# Design review: a minibinder against a DUF86 protein

The target was a bacterial DUF86 domain-containing protein.

Target sequence: MPVKDPKIYLNHILESILAIREYVSKLTEEEFFEDTEKQDAVIRRFEVIGEAIKNVSSDVRSGDLDIPWKKMAGFRDVLIHQYFNVNLAQVWDTIQKDLDGLEFAVKKLLNLL

Starting binder sequence: MEEEESSSFFGNFSFSIRVFQLAVRIAVESKNVDKFFEALDLFAGLDNGVLTDEEAEERIEQKSEENQELFREYLEEYRELKAQQ

Computed backbone of the complex, before any changes:
Amino acid sequence: MPVKDPKIYLNHILESILAIREYVSKLTEEEFFEDTEKQDAVIRRFEVIGEAIKNVSSDVRSGDLDIPWKKMAGFRDVLIHQYFNVNLAQVWDTIQKDLDGLEFAVKKLLNLL
Amino acid sequence: MEEEESSSFFGNFSFSIRVFQLAVRIAVESKNVDKFFEALDLFAGLDNGVLTDEEAEERIEQKSEENQELFREYLEEYRELKAQQ
């Protein structure tokens, strides 16, 4: 049994990116702002992505394991309660600006493992 | 402490995604997945305030000469990302 297996979490990230793209593939930004079901689905997938990144980042193999990974900004927030205060334009911008780079990075890391 | 204003959640999330991407680049360029974890430790320590800049530099100085140059280059990129946040 591996102490850590980052491939599981990396694949969760890829699956979530695919789902987010499918959820918004036929929507304009304005339509996304009006569709609470799609908003909720997208936010849940970002929560999965955030949790997966956190689990990959929580590798305990280095001598710096005393660093509290749980306090890294963006990974330790209580996501459901924070969702109601999130600017939906920021969510949309993240979909448009960050998902391609994240997907590329995850695929490269998977090839290296 | 707990973040009471959530307006920064996706800003922090986007930053975290970009820091993750940066650590992946280090691993790919070094062809060594352990460098991904070393980079995340360094960046998370700086982001959380657990490491000062001097302490981060000391950790880089303990690496091989090749890795010292690599990590200093990417530490500069991390600082640029942080400044844009």

All structures and binding outcomes here were predicted by computation, and none was measured.

## Helix 2 and the polar side of helix 1

Trial 1 put E3H+V19M+F37N+G45I into the starting design, the first reference. Binder V19 lay against target M72 and binder F37 against target V56, while E3 and G45 had no lasting partners. The variant's predicted affinity was lower than that of the reference, which was kept. The binder shifted, its M19 lost contact and its N37 only grazed target S57. New contacts from I45 to target L65 and I67 apparently did not offset the lost hydrophobic packing.

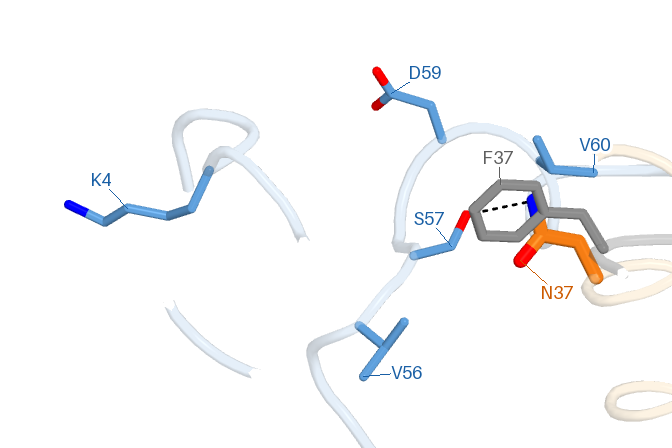
F37N is shown near target V56, S57 and D59, with the old side chain gray, the new one orange and target residues blue. Dashes in these pictures mark polar contacts in a single prediction; the discussion ignores those that don't recur across predictions.

Trial 2 made S14R in helix 1, where the serine hydrogen-bonded to target D98. Following this mutation, the binder was predicted to bind more tightly, and it became the reference. R14 formed salt bridges with target D93 and D98 and a hydrogen bond to target T94. A long, positive side chain probably suited this patch because it could reach both carboxylates.

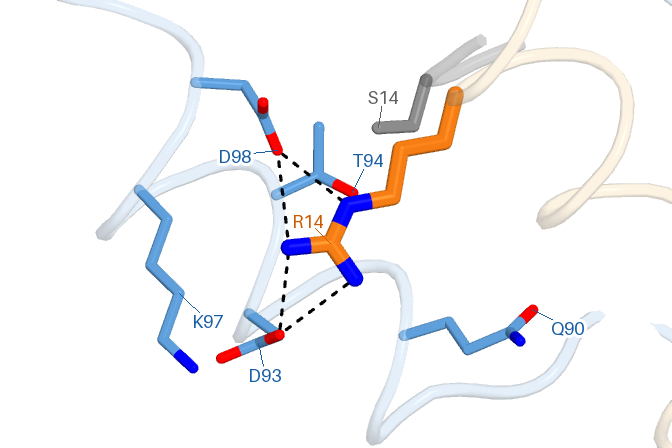
S14R is shown with target D93, T94 and D98.

Trial 3 combined F15H+D41S+V50P+L51M. Binder F15 rested on target M72 and binder L51 on target I67, which the binder's D41 and V50 also brushed. With these mutations, predicted affinity held about level, and the reference stayed. H15 and M51 had no steady contacts, S41 hydrogen-bonded to target D64, and P50 skimmed target K71. The lost packing may have mattered little, or the new bond may have compensated.

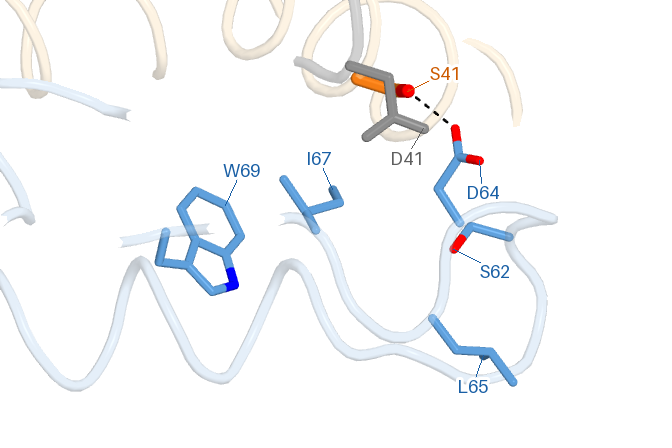
D41S is shown with target D64, I67 and W69.

## The hydrophobic face of helix 1

Trial 4 tested F10M+R59P. Binder F10 sat against target F46, Q90, V91 and T94, while R59 in helix 3 lightly met target L65 and I67. Computed affinity was higher than the reference's, and both mutations were carried forward. M10 kept the same partners, P59 had none, and the pose shifted, bringing binder F20 onto target L109. Flexible methionine may have let helix 1 settle better, but the proline's effect could not be separated.

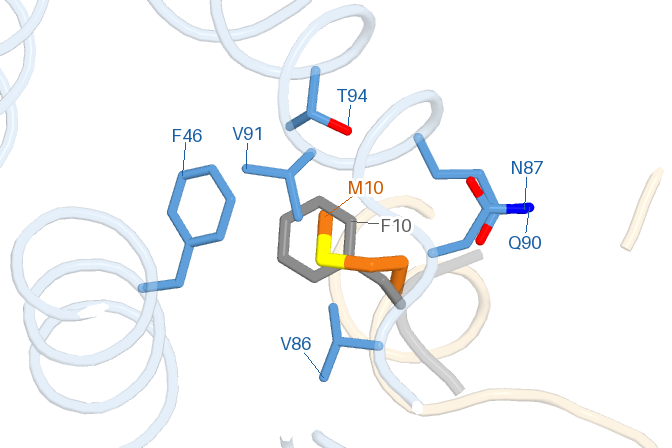
F10M is shown with target F46, Q90, V91 and T94.

Trial 5 introduced F13Y+F20I. Binder F13 contacted target F46, I49 and T94, and binder F20 lay among target L10, I53, L102, A105, V106 and L109. The resulting binder was expected to bind far less tightly and was set aside. No reliable bound arrangement emerged. A hydroxyl in nonpolar surroundings at position 13, an underfilled pocket at position 20, or both could have been responsible.

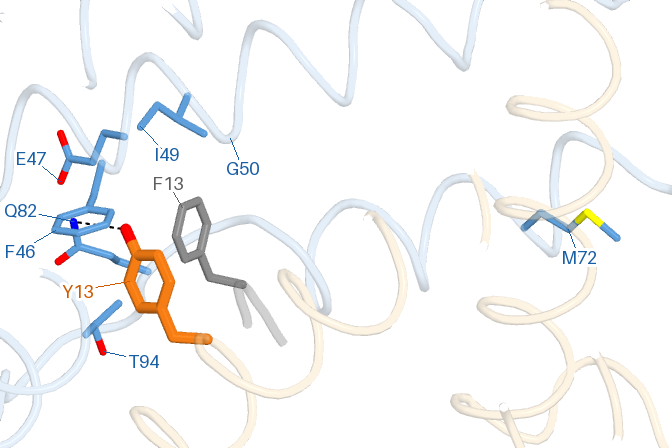
F13Y is shown with target F46, I49 and T94.

Trial 6 made N12Q+F13I+R14S+L40M. Binder N12 grazed target F75, and F13 met target F46, I49 and T94. Binder R14 engaged target D93, T94 and D98, and L40 lay on target S57 and W69. When these mutations went in, predicted affinity rose, and the variant became the reference.

In a shifted pose, Q12 was free, I13 kept target F46, S14 hydrogen-bonded to target D98, and M40 kept target S57. Binder I17 gained target I49. Since the mutated residues lost contacts, the benefit may have come from reseating the helix. It could not be credited to any one mutation, including the return to serine.

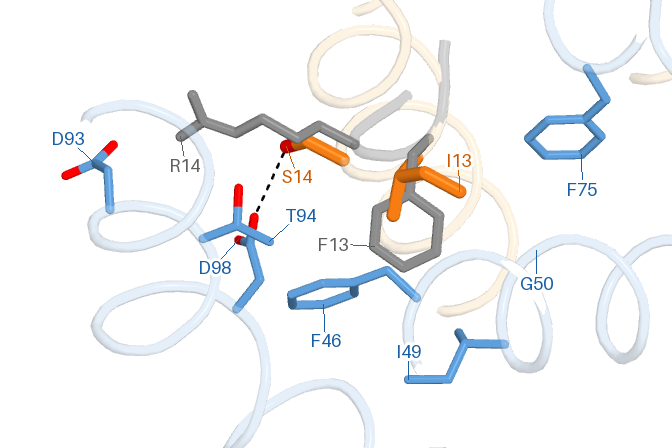
F13I and R14S are shown with target F46, I49, D93 and D98.

Trial 7 combined F9Y+F20V+A27I+F36R. Binder F9 touched target I43, E47 and V78, F20 filled the pocket around target I53 and L102, A27 brushed target L112, and F36 covered target V56 and L109. Modelled affinity was far below that of the reference, which stayed. The binder could not be placed with confidence. Shrinking position 20 and putting a charge against hydrophobic surface at position 36 were both plausible causes.

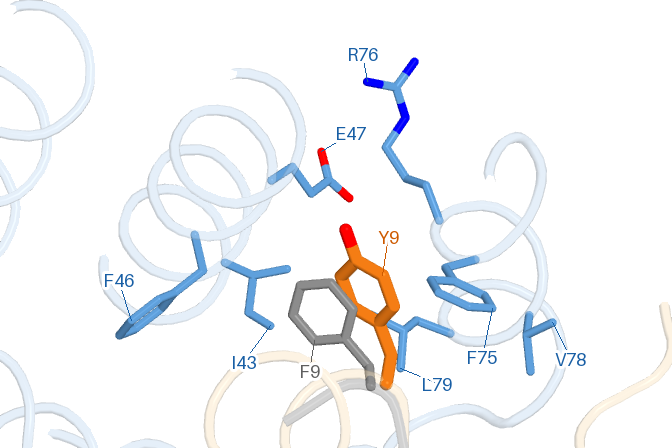
F9Y is shown with target I43, E47 and V78.

Trial 8 tested S16Y+A27V. Binder S16 made only glancing contact with target I53 and F75, as did A27 with target L112. Afterwards, the binder was predicted to bind less tightly, and neither mutation was kept. Y16 reached target I53, K54, F75 and L79 and hydrogen-bonded to the backbone of target R76, while V27 still only brushed L112. However, binder S14 lost target D98 and binder I17 lost target I49, suggesting that the bulky tyrosine gained contacts at its neighbours' expense.

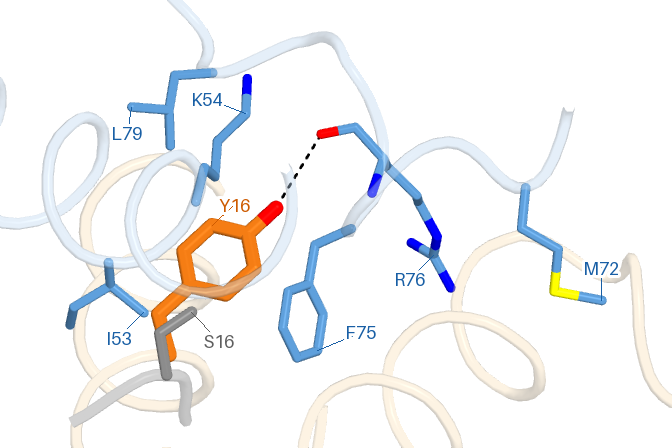
S16Y is shown with target I53, K54, F75, R76 and L79.

Trial 9 made S14R+Q21I. Binder S14 hydrogen-bonded to target D98, and Q21 lay over target G101 and A105. With this pair, computed affinity held roughly steady, leaving the reference in place. R14 recovered its salt bridges to target D93 and D98, and I21 added target L102. The contacts did not explain why arginine had helped earlier but brought no net gain here.

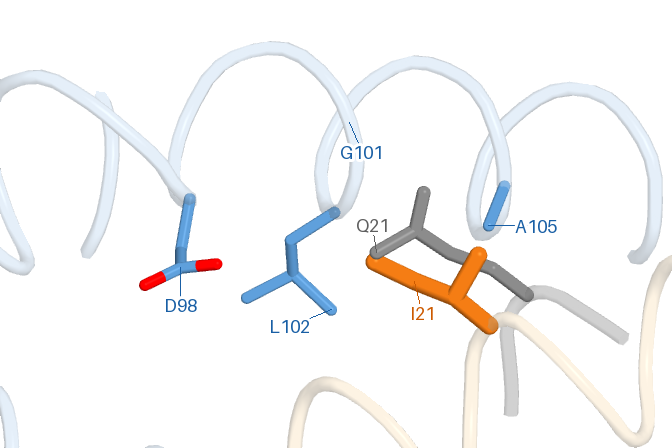
Q21I is shown with target G101, L102 and A105.

Trial 10 introduced S7A+F20R+A27I+F37Y. Binder S7 had no steady partner, F20 occupied its hydrophobic pocket, A27 skimmed target L112, and F37 met target P6, R61 and L113. The variant's predicted affinity was far lower than the reference's, and it was dropped. No dependable complex was obtained. The cost of burying arginine at position 20 was the likeliest explanation, although I27 could have contributed.

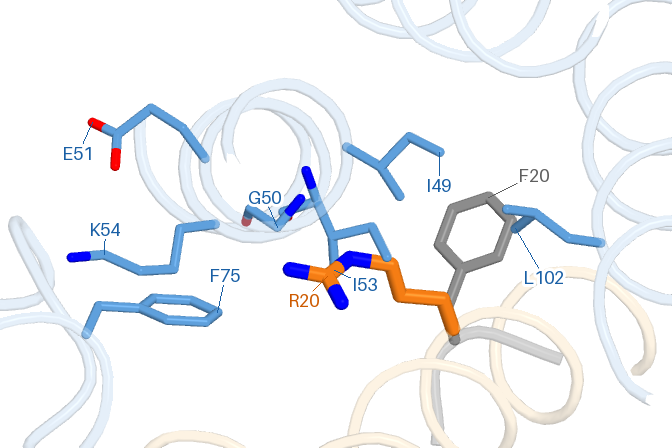
F20R is shown near target I49, I53 and L102, with the variant laid onto the earlier design's pose.

## The binder's N-terminal end and the start of helix 2

Trial 11 tested E4F+F9P. Binder E4 sat in a loop without lasting contact, and F9 rested on target I43, E47 and V78. Following these mutations, the binder was expected to bind about as tightly as the reference, which was retained. F4 stayed free, P9 met target I80 and Y83, and binder I13 picked up target V78. Proline is often tolerated near the start of a helix, and these contacts may have replaced those of the ring.

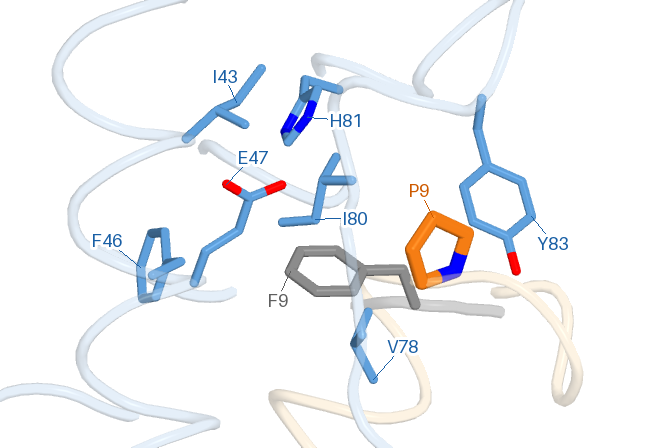
F9P is shown with target I43, E47, V78, I80 and Y83.

Trial 12 combined S16V+V24I+V33W+F36W. Binder S16 grazed target I53 and F75, and V24 touched target A105 and L109. In helix 2, V33 met target L112 and L113, and F36 met target V56 and L109. With these substitutions, predicted affinity fell sharply, and the reference stayed.

V16 now touched target M72, I24 kept its partners, W33 reached target P6, L109 and L113, and W36 traded target L109 for S57. The pose moved, and binder F9 lost target I43 and E47. The added bulk probably displaced the binder from a closer fit.

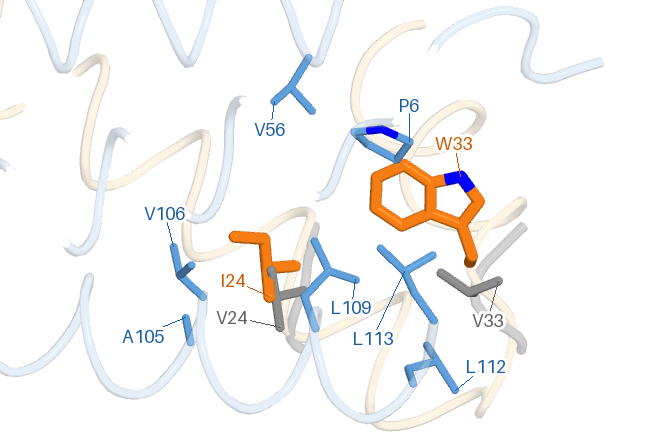
V33W and V24I are shown with target P6, A105, L109 and L113.

Trial 13 made E4F alone, at a loop position with no stable target contact. Modelled affinity was about the same as the reference's, and the mutation was not kept. F4 found no partner either, so this position likely lay outside the interface. A new hydrogen bond from binder Q21 to the backbone of target G101 brought no evident benefit.

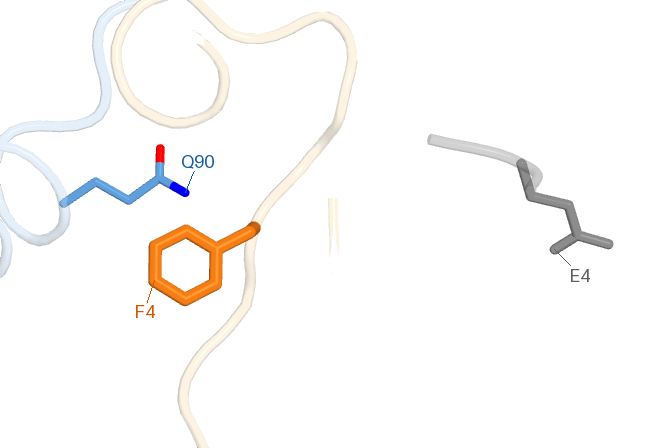
E4F is shown with target Q90, with the old binder laid onto the new pose.

Trial 14 introduced F9L+R18I+F36N+D47E. Binder F9 contacted target I43, E47 and V78, R18 formed a salt bridge with target D98, F36 covered target V56 and L109, and D47 was unengaged. The mutated binder was predicted to bind far less tightly and was discarded. In an altered pose, L9 met target E47 and L79, N36 kept only target L109, and I18 and E47 had no steady partners. Losing the salt bridge, the ring at position 36, or both probably drove the decline.

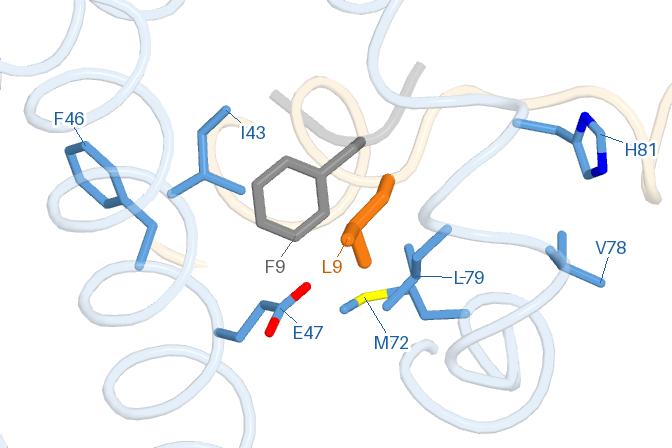
F9L is shown with target I43, E47, V78 and L79.

Trial 15 tested A27L+V28Y+V33F+A44Q. Binder A27 brushed target L112, V28 leaned on target K108, V33 touched target L112 and L113, and A44 had no regular contact. When these larger residues went in, computed affinity dropped steeply, and none was carried forward.

L27 pressed against target L112, Y28 kept target K108, and F33 added target L109. Q44 touched target K54 and hydrogen-bonded to target S57 and the backbone of I53. Yet the binder shifted, its V24 losing target L109 and its F9 losing target V78. As in trial 12, crowding was a plausible cause.

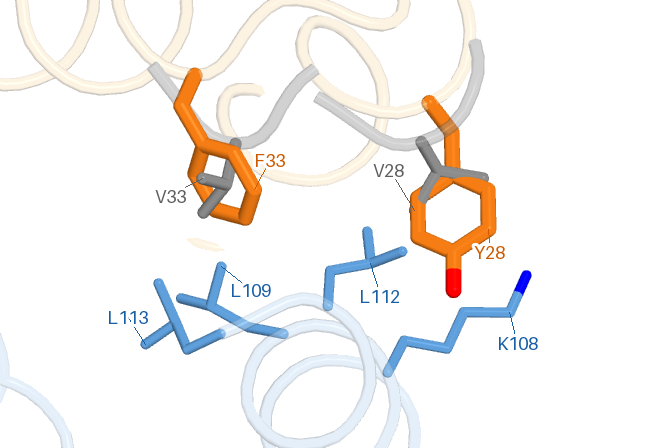
V33F and V28Y are shown with target K108, L109, L112 and L113.

## Contacts along helices 1 and 2

Trial 16 isolated F37Y, where the phenylalanine lay against target P6, R61 and L113. Predicted affinity roughly matched that of the reference, which remained. Y37 contacted target D59 and R61, and this partly polar site could presumably accommodate a hydroxyl. That made F37Y an unlikely main cause of the loss in trial 10.

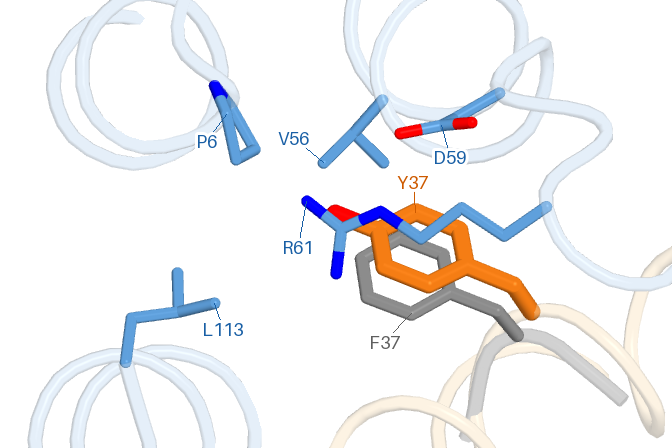
F37Y is shown with target P6, D59, R61 and L113.

Trial 17 made M10S+I13F. Binder M10 nestled among target F46, Q90, V91 and T94, and binder I13 touched target F46. Following this pair, the binder was expected to bind far less tightly, and the reference stayed. S10 only grazed target N87 and Q90, while F13 met target F46 and T94. The pose changed, and binder F9 lost its former partners. Earlier references had carried F13, so losing the large nonpolar side chain at position 10 seemed the stronger explanation.

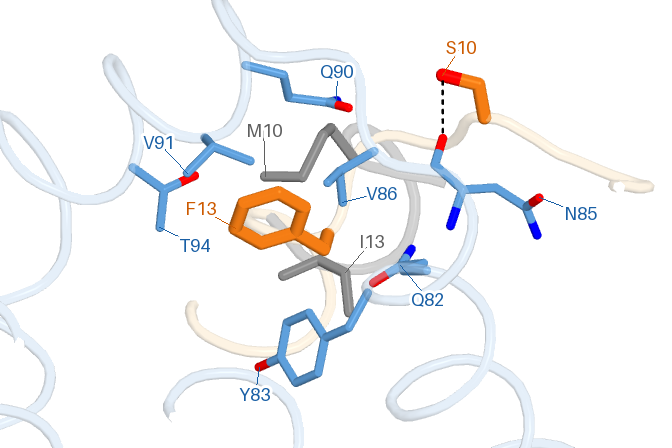
M10S and I13F are shown near target Q90, V91 and T94, with the old binder laid onto the new pose.

Trial 18 combined Q21I+V24A. Binder Q21 lay over target G101 and A105, and V24 over target A105 and L109. With both mutations, predicted affinity was essentially unchanged, and neither was adopted. I21 touched target G101 and L102, A24 kept the valine's partners, and binder I17 gained target F46. The helices seemingly ran close enough here for alanine to suffice.

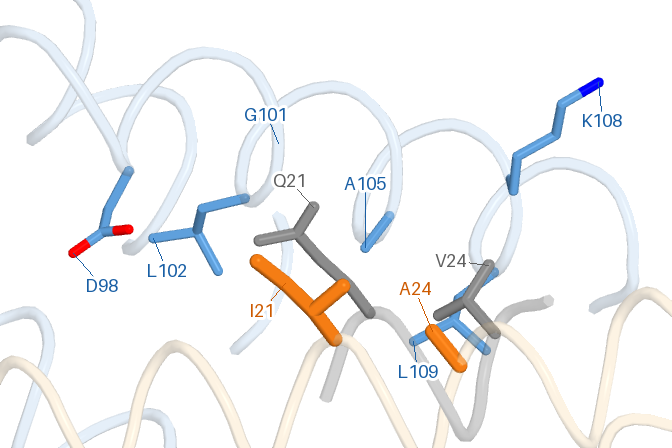
Q21I and V24A are shown with target G101, L102, A105 and L109.

Trial 19 tested A44T in helix 2, where the alanine had no persistent contact. The variant's computed affinity was about equal to that of the reference, which was kept. T44 reached target G74 and F75, while binder F9 lost target V78. The new contacts may have been too peripheral to matter, or were offset by that loss.

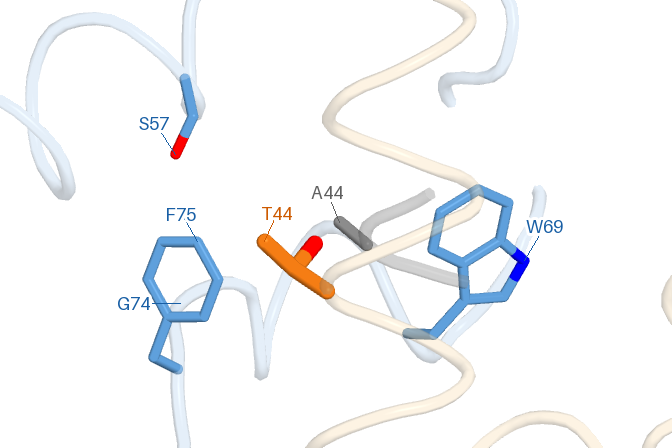
A44T is shown with target G74 and F75.

## The whole interface

The best design overall came from trial 6. It differed from the start by F10M+N12Q+F13I+L40M+R59P, had a confidently modelled interface, and was predicted to bind far more tightly than the starting binder.

Final binder sequence: MEEEESSSFMGQISFSIRVFQLAVRIAVESKNVDKFFEAMDLFAGLDNGVLTDEEAEEPIEQKSEENQELFREYLEEYRELKAQQ

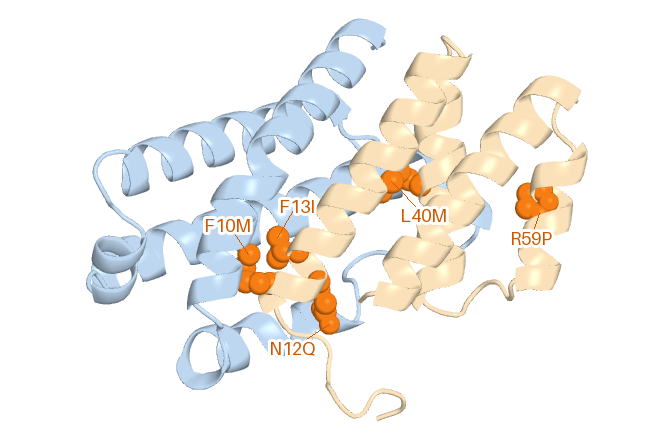
The final complex is shown with the target pale blue, the binder pale orange and the side chains that differ from the start as orange spheres.

The predictions favored a hydrophobic stripe along binder helix 1. Its apparent anchor was F20, in the pocket lined by target I53, L102 and V106. Every variant with isoleucine, valine or arginine there lacked a reliable pose, although each also carried other mutations. Near target F46 and I49, the favored combination was a large nonpolar residue at binder position 10, methionine in the best design, with isoleucines at 13 and 17. On helix 2, the predictions favored a compact V33 and the ring of F36 against target V56 and L109, with either phenylalanine or tyrosine at 37.

At the polar edge, the favored designs paired target D98 with binder R18 and a hydrogen-bond donor at position 14, where arginine's advantage over serine appeared to depend on the surrounding sequence. Binder positions 4, 9, 21, 24 and 44 accepted some changes without predicted gain.

The predictions argued against shrinking or charging binder position 20, placing serine at 10, or replacing F36 with a polar or larger residue. They also disfavored extra bulk at 16, 27 and 33, even when it added contacts. These warnings all came from combined mutations, so they marked likely risks rather than isolated effects.